The target is the xanthine and CO dehydrogenases maturation factor (XdhC/CoxF family) from Paracoccaceae.

Target sequence: MVVFGEGPEADGFAMLAAAAGYPVARPDRARPEEIDPRSAVVLFFHDHERELDILTAALDSDAFWIGAQGSRTAHARRCEGLQDRGVAKPAIDRVRGPIGLIPGTRDPRVLSISVLAEIIEAAR

Starting minibinder: GAERELRRLKRELKRLARKIRRLLREFENDPDRYSPEVFAERTRGTRALLAAARAEAALVDEQLARVRAERRRRGGQ

Predicted complex (target, then binder):
Amino acid sequence: MVVFGEGPEADGFAMLAAAAGYPVARPDRARPEEIDPRSAVVLFFHDHERELDILTAALDSDAFWIGAQGSRTAHARRCEGLQDRGVAKPAIDRVRGPIGLIPGTRDPRVLSISVLAEIIEAAR
Amino acid sequence: GAERELRRLKRELKRLARKIRRLLREFENDPDRYSPEVFAERTRGTRALLAAARAEAALVDEQLARVRAERRRRGGQ
């Protein structure tokens, strides 16, 4: 798992994934050459511009799963921002949102379980 | 109120646990589909996640019991 972001959502997910036995990296920027096809990339950001910088770089990788926390509205704006940066639609479509098997939960631990379950399901 | 939100959380956690258990069963029912290393990794991680979902559900049940006991004390006056 490659986890980006700060705060209880990012921290809770990273702790859960590590406790479940998954390798977890929390880099300061996305390095596509270090993100392999067996990697999932998860963003828990509150800063729109930092999020787009990371997504643009992560979309140069072949990660099997790329997702970002946010409402359906936030996801739509995210996709518009990527388009404005010249990212092609097939790459934009790789970004998942809203994330989690049960989206819309407010409890960070429930969110973490829901998102990890979605990643495991996608890895099948 | 508080009881209704806890019941909703319990239902969500139980739904998650069922989905996770189904994923685990799929891995266990087809052991030749994956290399031994991948199989061990997938089953270990999925079991840990199932345990986490069940642990959270148990905590919600405990909170529900406390909320219901509190209401009985107040409603018993």
């Amino acid at each position: 798992m490659v986890v980006f972001g700060e705060g209880p959502e990012a921290d809770g997910f990273a702790m859960l994934a590590a406790a479940a036995g998954y390798p977890v990296a929390r880099p300061d920027r996305a390095r596509p050459e270090e993100i392999d096809p067996r990697s999932a990339v998860v963003l828990f950001f509150h800063d729109h511009e930092r999020e787009l910088d990371i997504l643009t770089a992560a979309l140069d990788s072949d990660a099997f799963w790329i997702g970002a926390q946010g409402s359906r509205t936030a996801h739509a704006r995210r996709c518009e921002g990527l388009q404005d940066r010249g990212v092609a639609k097939p790459a934009i479509d790789r970004v998942r949102g809203p994330i989690g098997l049960i989206p819309g939960t407010r409890d960070p631990r429930v969110l973490s379980i829901s998102v990890l379950a979605e990643i495991i399901e996608a890895a099948r | 109120g508080a009881e209704r939100e806890l019941r909703r959380l319990k239902r969500e956690l139980k739904r998650l646990a069922r989905k996770i258990r189904r994923l685990l069963r799929e891995f266990e029912n087809d052991p030749d589909r994956y290399s031994p290393e991948v199989f061990a990794e997938r089953t270990r991680g999925t079991r840990a996640l199932l345990a986490a979902a069940r642990a959270e559900a148990a905590l919600v049940d405990e909170q529900l019991a406390r909320v219901r006991a509190e209401r009985r004390r107040r409603g018993g006056q």

All structures and effects on binding described here are computer predictions, not measurements.

What happens if the first round applies E56Q to the binder's second helix? Predicted binding is essentially unchanged. Glu56 forms a salt bridge with target Arg109, while the neutral Gln56 only rests against it, and binder Glu12 loses contact with target Ile102. The salt bridge appears dispensable, but the starting design remains the parent.

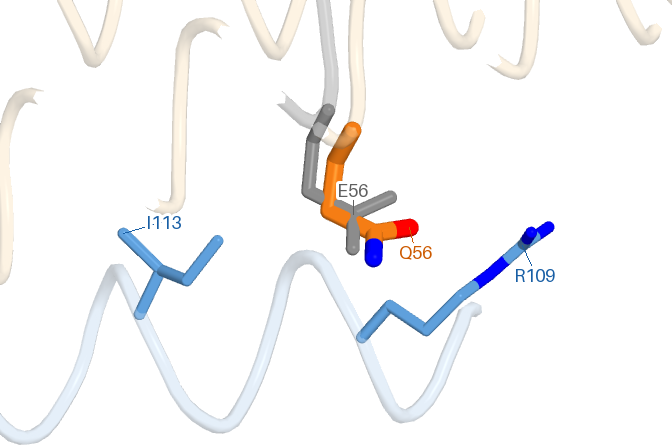
E56Q beside target Arg109 and Ile113, with the old side chain gray, the new one orange and target residues blue. Each close-up shows one of several predicted models, with close polar atoms joined by dashes; the discussion ignores those that don't recur across predictions.

How does A52E, one turn back along that helix, fare? It scores level with the parent and is not kept. Ala52 only grazes target Leu16 and Ile113, whereas the longer glutamate lies against both, and binder Arg33 gains a hydrogen bond to the backbone of target Arg124. Extra contact need not bring a gain.

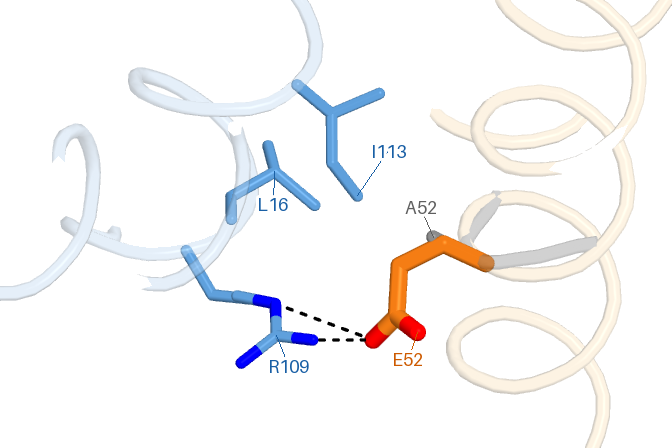
A52E with target Leu16, Arg109 and Ile113.

And L16R, in the binder's first helix? Predicted binding is far weaker. The binder's Leu16 nestles among target Leu101, Ile102, Ile113 and Ser114, and with arginine there the complex can no longer be modelled reliably. Burying a charge in this mostly nonpolar patch is the likely cost.

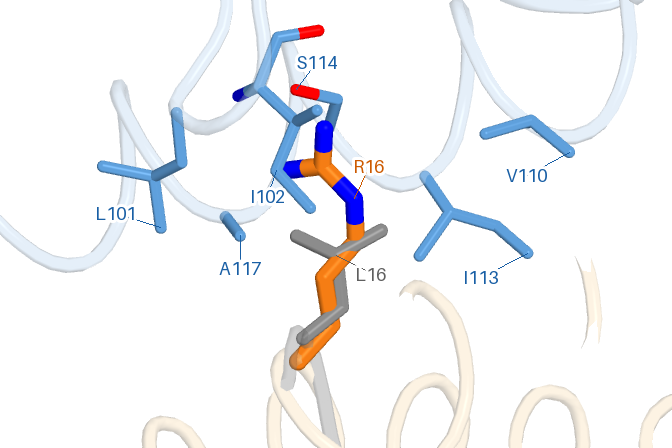
L16R laid onto the parent's pose, with target Leu101, Ile102, Ile113 and Ser114.

What does E56M do? The modelled interface deteriorates sharply. Methionine replaces the glutamate that pairs with target Arg109, and no dependable binding arrangement emerges. Since glutamine gives up the same charge harmlessly, the missing polar tip is a more plausible cause than the missing salt bridge.

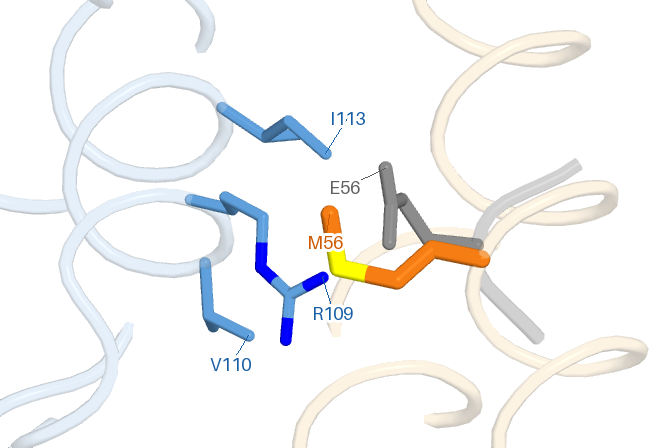
E56M with target Arg109, Val110 and Ile113.

Suppose a round combines Y34F and E56G? The pair scores far below the parent. Tyr34, in the binder's loop, only brushes target Arg124, and glycine removes the side chain facing target Arg109; the variant's placement is uncertain. Glycine also tends to loosen helices, but neither edit can be blamed separately.

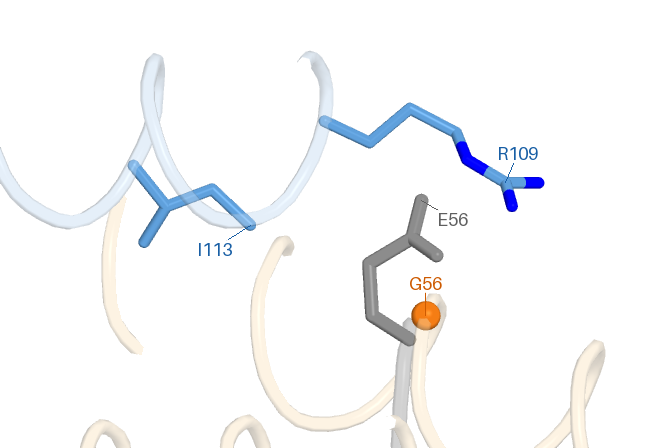
E56G with target Arg109 and Ile113.

What about E12W, in the first helix? Predicted binding is weaker. Glu12 leans on target Ile102, while tryptophan also reaches Thr105, Val110 and Ser114 and hydrogen bonds to the backbone of Ile102 and Pro103. Binder Ala52 settles against target Ile113 too. These richer contacts do not explain the decline.

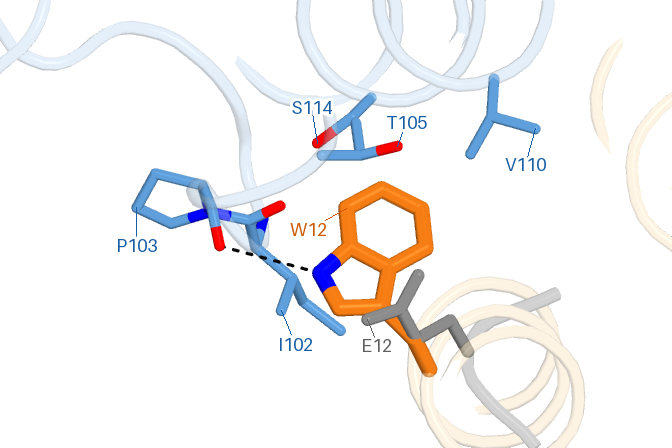
E12W with target Ile102, Pro103, Thr105, Val110 and Ser114.

Where does L49W, in the second helix, lead? It is predicted to be severely damaging. Leu49 fits against target Leu16, Ile113, Leu116 and Ala117, but the tryptophan variant cannot be placed with confidence. Both side chains are hydrophobic, so the ring is probably too bulky for the space.

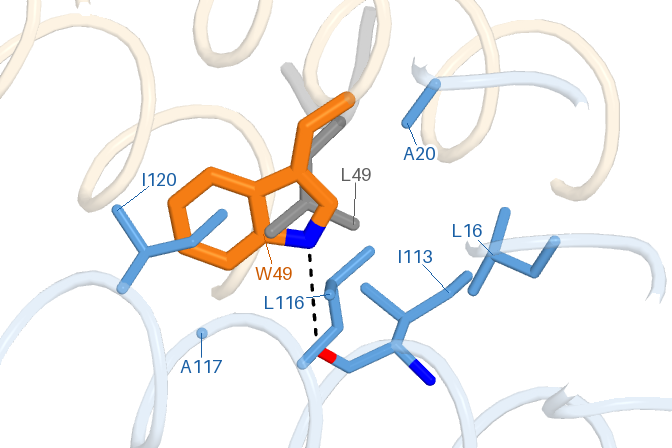
L49W with target Leu16, Ile113, Leu116 and Ala117.

What comes of pairing E12Q with E56Q? The modelled interface improves, and this design becomes the parent. Gln12 keeps the contact with target Ile102, Gln56 touches target Arg109 without a salt bridge, and binder Arg33 gains a hydrogen bond to the backbone of target Arg124. E56Q alone changes little, which points to E12Q or the combination. A neutral amide may sit more comfortably than an acid beside the nonpolar Ile102.

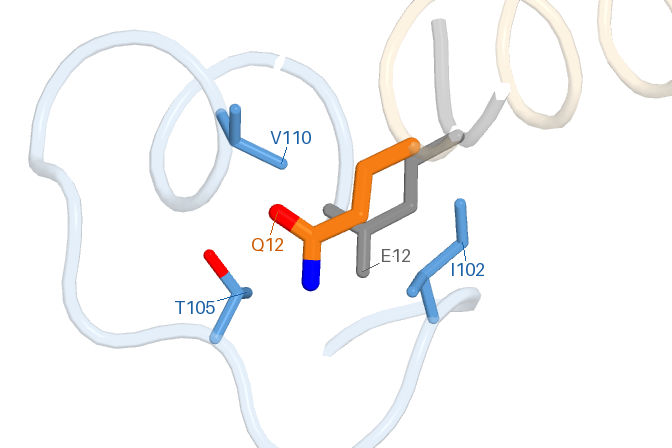
E12Q with target Ile102, Thr105 and Val110.

How does the new parent respond to Q12H? The variant is markedly inferior by the score. Gln12 lies against target Ile102, whereas histidine only skims Ile102, Thr105 and Val110. A rigid ring may be unable to follow this surface as a flexible chain does.

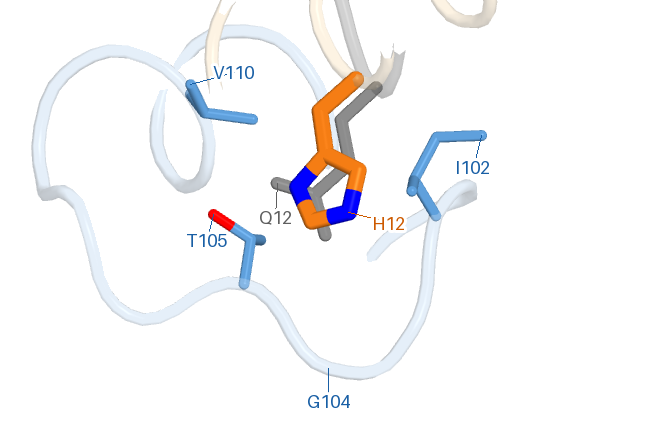
Q12H with target Ile102, Gly104, Thr105 and Val110.

What is the effect of R15F, a turn further along? Predicted binding is stronger, and the edit is carried forward. Arginine and phenylalanine both contact target Ile102, and the binder's Leu16 regains its contact with target Leu101. An uncharged aromatic face plausibly covers this hydrophobic stretch of loop better than arginine does.

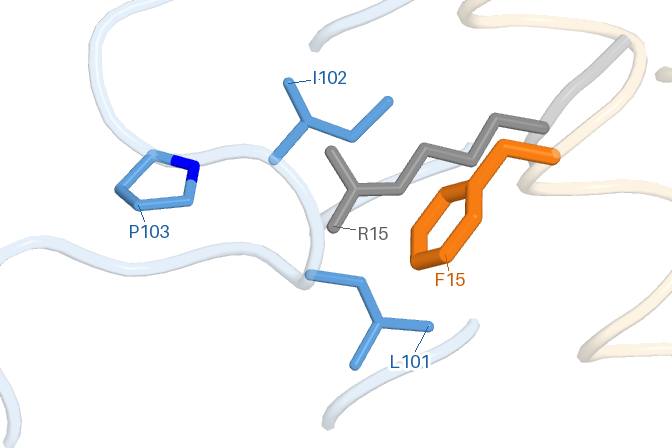
R15F with target Leu101, Ile102 and Pro103.

And the same side chain at position 12, through Q12F? Predicted binding becomes much weaker. In the parent, Gln12 touches target Ile102 and Val110, but phenylalanine leaves the model unsure where the binder sits. Tryptophan, histidine and phenylalanine have all fared poorly here, suggesting that rings fit badly, even though one suits position 15.

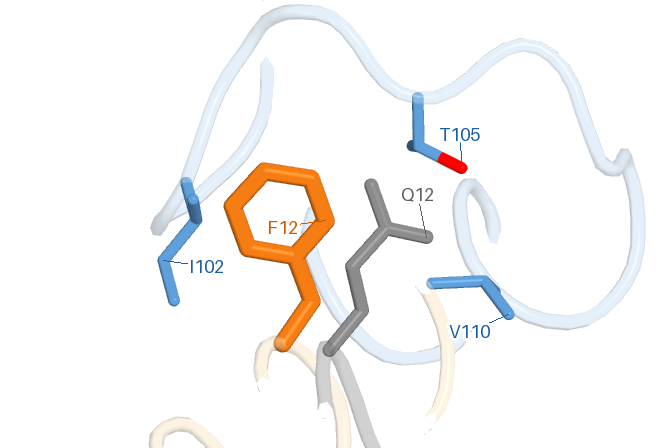
Q12F with target Ile102, Thr105 and Val110.

What follows from K19R? It is predicted to be tolerated, without a gain, so Lys19 stays. Both side chains lie along target Leu101 and form a salt bridge with target Glu121. A long chain ending in a positive charge seems to serve in either form.

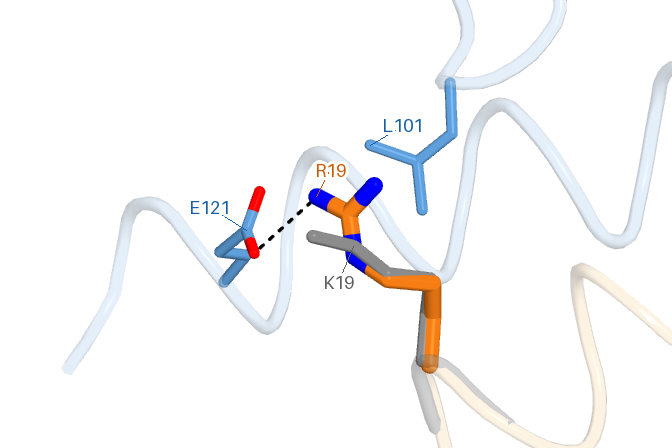
K19R with target Leu101 and Glu121.

How do R21K and T43V perform together? They score about the same as the parent and are left behind. Neither position 21 in the first helix nor position 43 in the second makes lasting contact with the target, before or after, which fits the lack of effect.

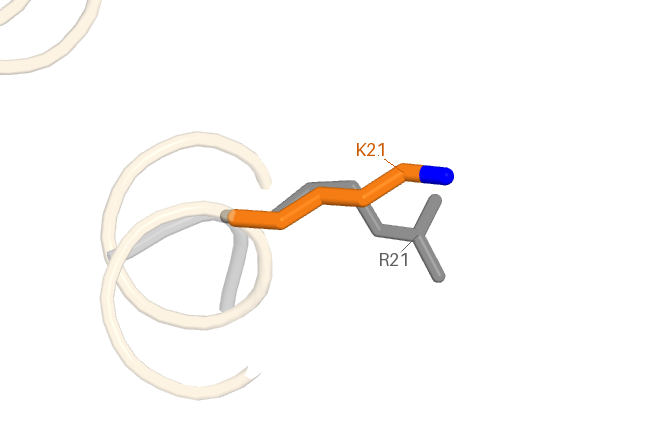
R21K, with no target residue close enough to be drawn.

What if a round joins Q12I to T46Y? The modelled interface deteriorates greatly. Ile12 keeps glutamine's contact with target Val110 but loses Ile102. Thr46 only brushes target Tyr22 and Ile120, whereas Tyr46 presses against Ile120. Binder Leu49 and Ala52 gain contacts with target Ile120 and Ile113, respectively, but binder Glu26 loses its salt bridge to target Arg124, and binder Phe27 leaves both Ile120 and Arg124. The tyrosine may displace Phe27, although either edit could be responsible for the drop.

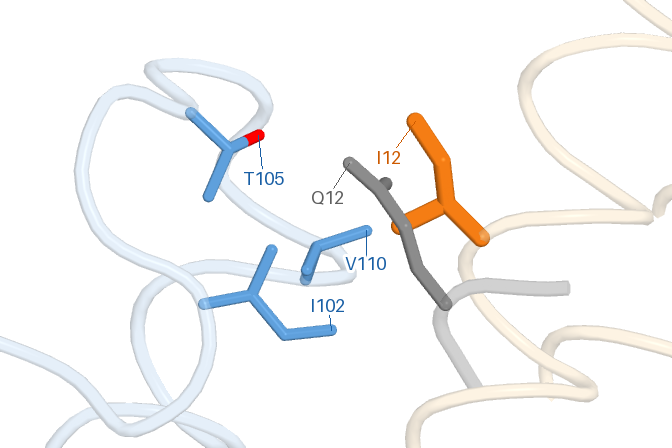
Q12I with target Ile102, Thr105 and Val110.

How does L9Q, early in the first helix, compare? It is superior by the score and becomes the parent. Leu9 touches target Asp107, while Gln9 touches both Asp107 and Val110. Binder Arg8 also gains a hydrogen bond to the backbone of target Gly104, despite coming near the like charge of Arg106. A polar side chain probably suits this charged edge of the site better than leucine.

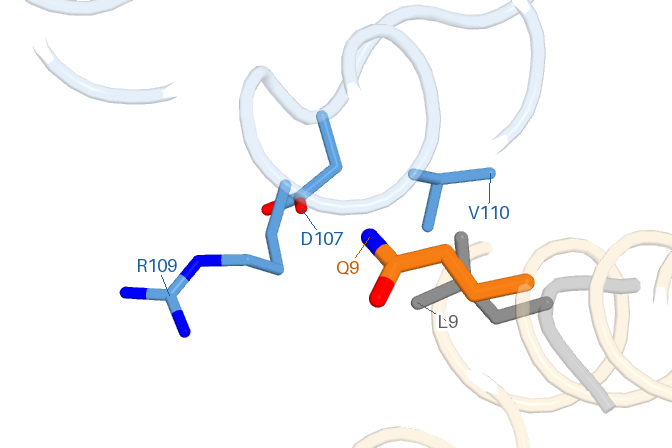
L9Q with target Asp107, Arg109 and Val110.

What does K19R do in this parent? Predicted binding again holds steady, and the edit is not adopted. Here Lys19 contacts only target Leu101, and arginine adds the salt bridge to target Glu121. That pairing seems to contribute little, perhaps because water competes for both charges.

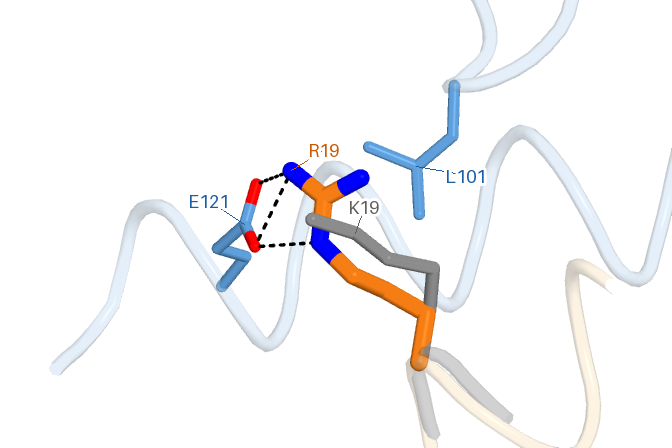
K19R in the Gln9 parent, with target Leu101 and Glu121.

And F15W? It scores on a par with the parent, so Phe15 remains. Tryptophan extends the contact from target Ile102 to Leu101, and binder Leu23 gains contact with target Arg124. The position appears to have room for a larger ring without rewarding it.

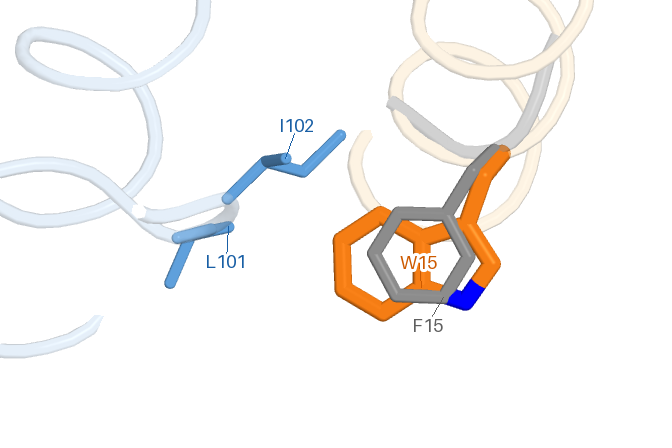
F15W with target Leu101 and Ile102.

The best design overall carries L9Q, E12Q, R15F and E56Q. It scores far above the starting design, and its interface is modelled with confidence.

Final sequence: GAERELRRQKRQLKFLARKIRRLLREFENDPDRYSPEVFAERTRGTRALLAAARAQAALVDEQLARVRAERRRRGGQ

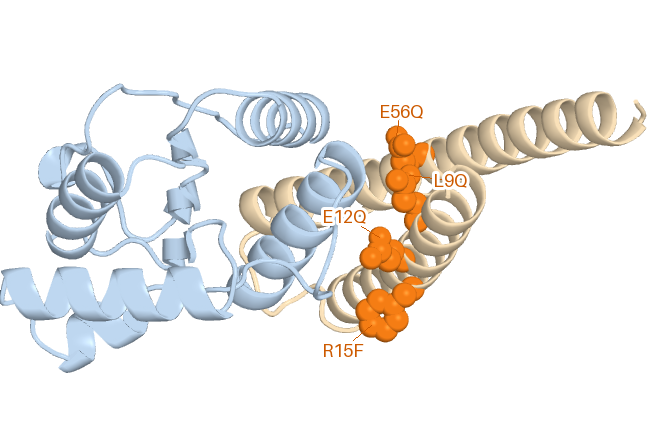
The final complex, with the target pale blue, the binder pale orange and the side chains that differ from the start shown as orange spheres.

What, then, does this target want from a binder? The predictions favor a hydrophobic core, with binder Leu16 against target Leu101, Ile102, Ile113 and Ser114, and binder Leu49 against target Leu16, Ile113, Leu116, Ala117 and Ile120. Binder Leu13, Ile20 and Phe27 extend it over target Val110, Ala117 and Ile120, and binder Glu26 pairs with target Arg124, though these positions go untested.

Around that core, the predictions favor an aromatic ring at binder position 15, over target Ile102, and glutamine at positions 9 and 12, beside target Asp107, Val110 and Ile102. Position 56 accepts glutamine or glutamate facing target Arg109, and position 19 accepts lysine or arginine. They argue against a charge at position 16, tryptophan-sized bulk at 49, rings at 12 and methionine at 56. How well a side chain suits its surroundings appears to matter more than how many contacts it makes.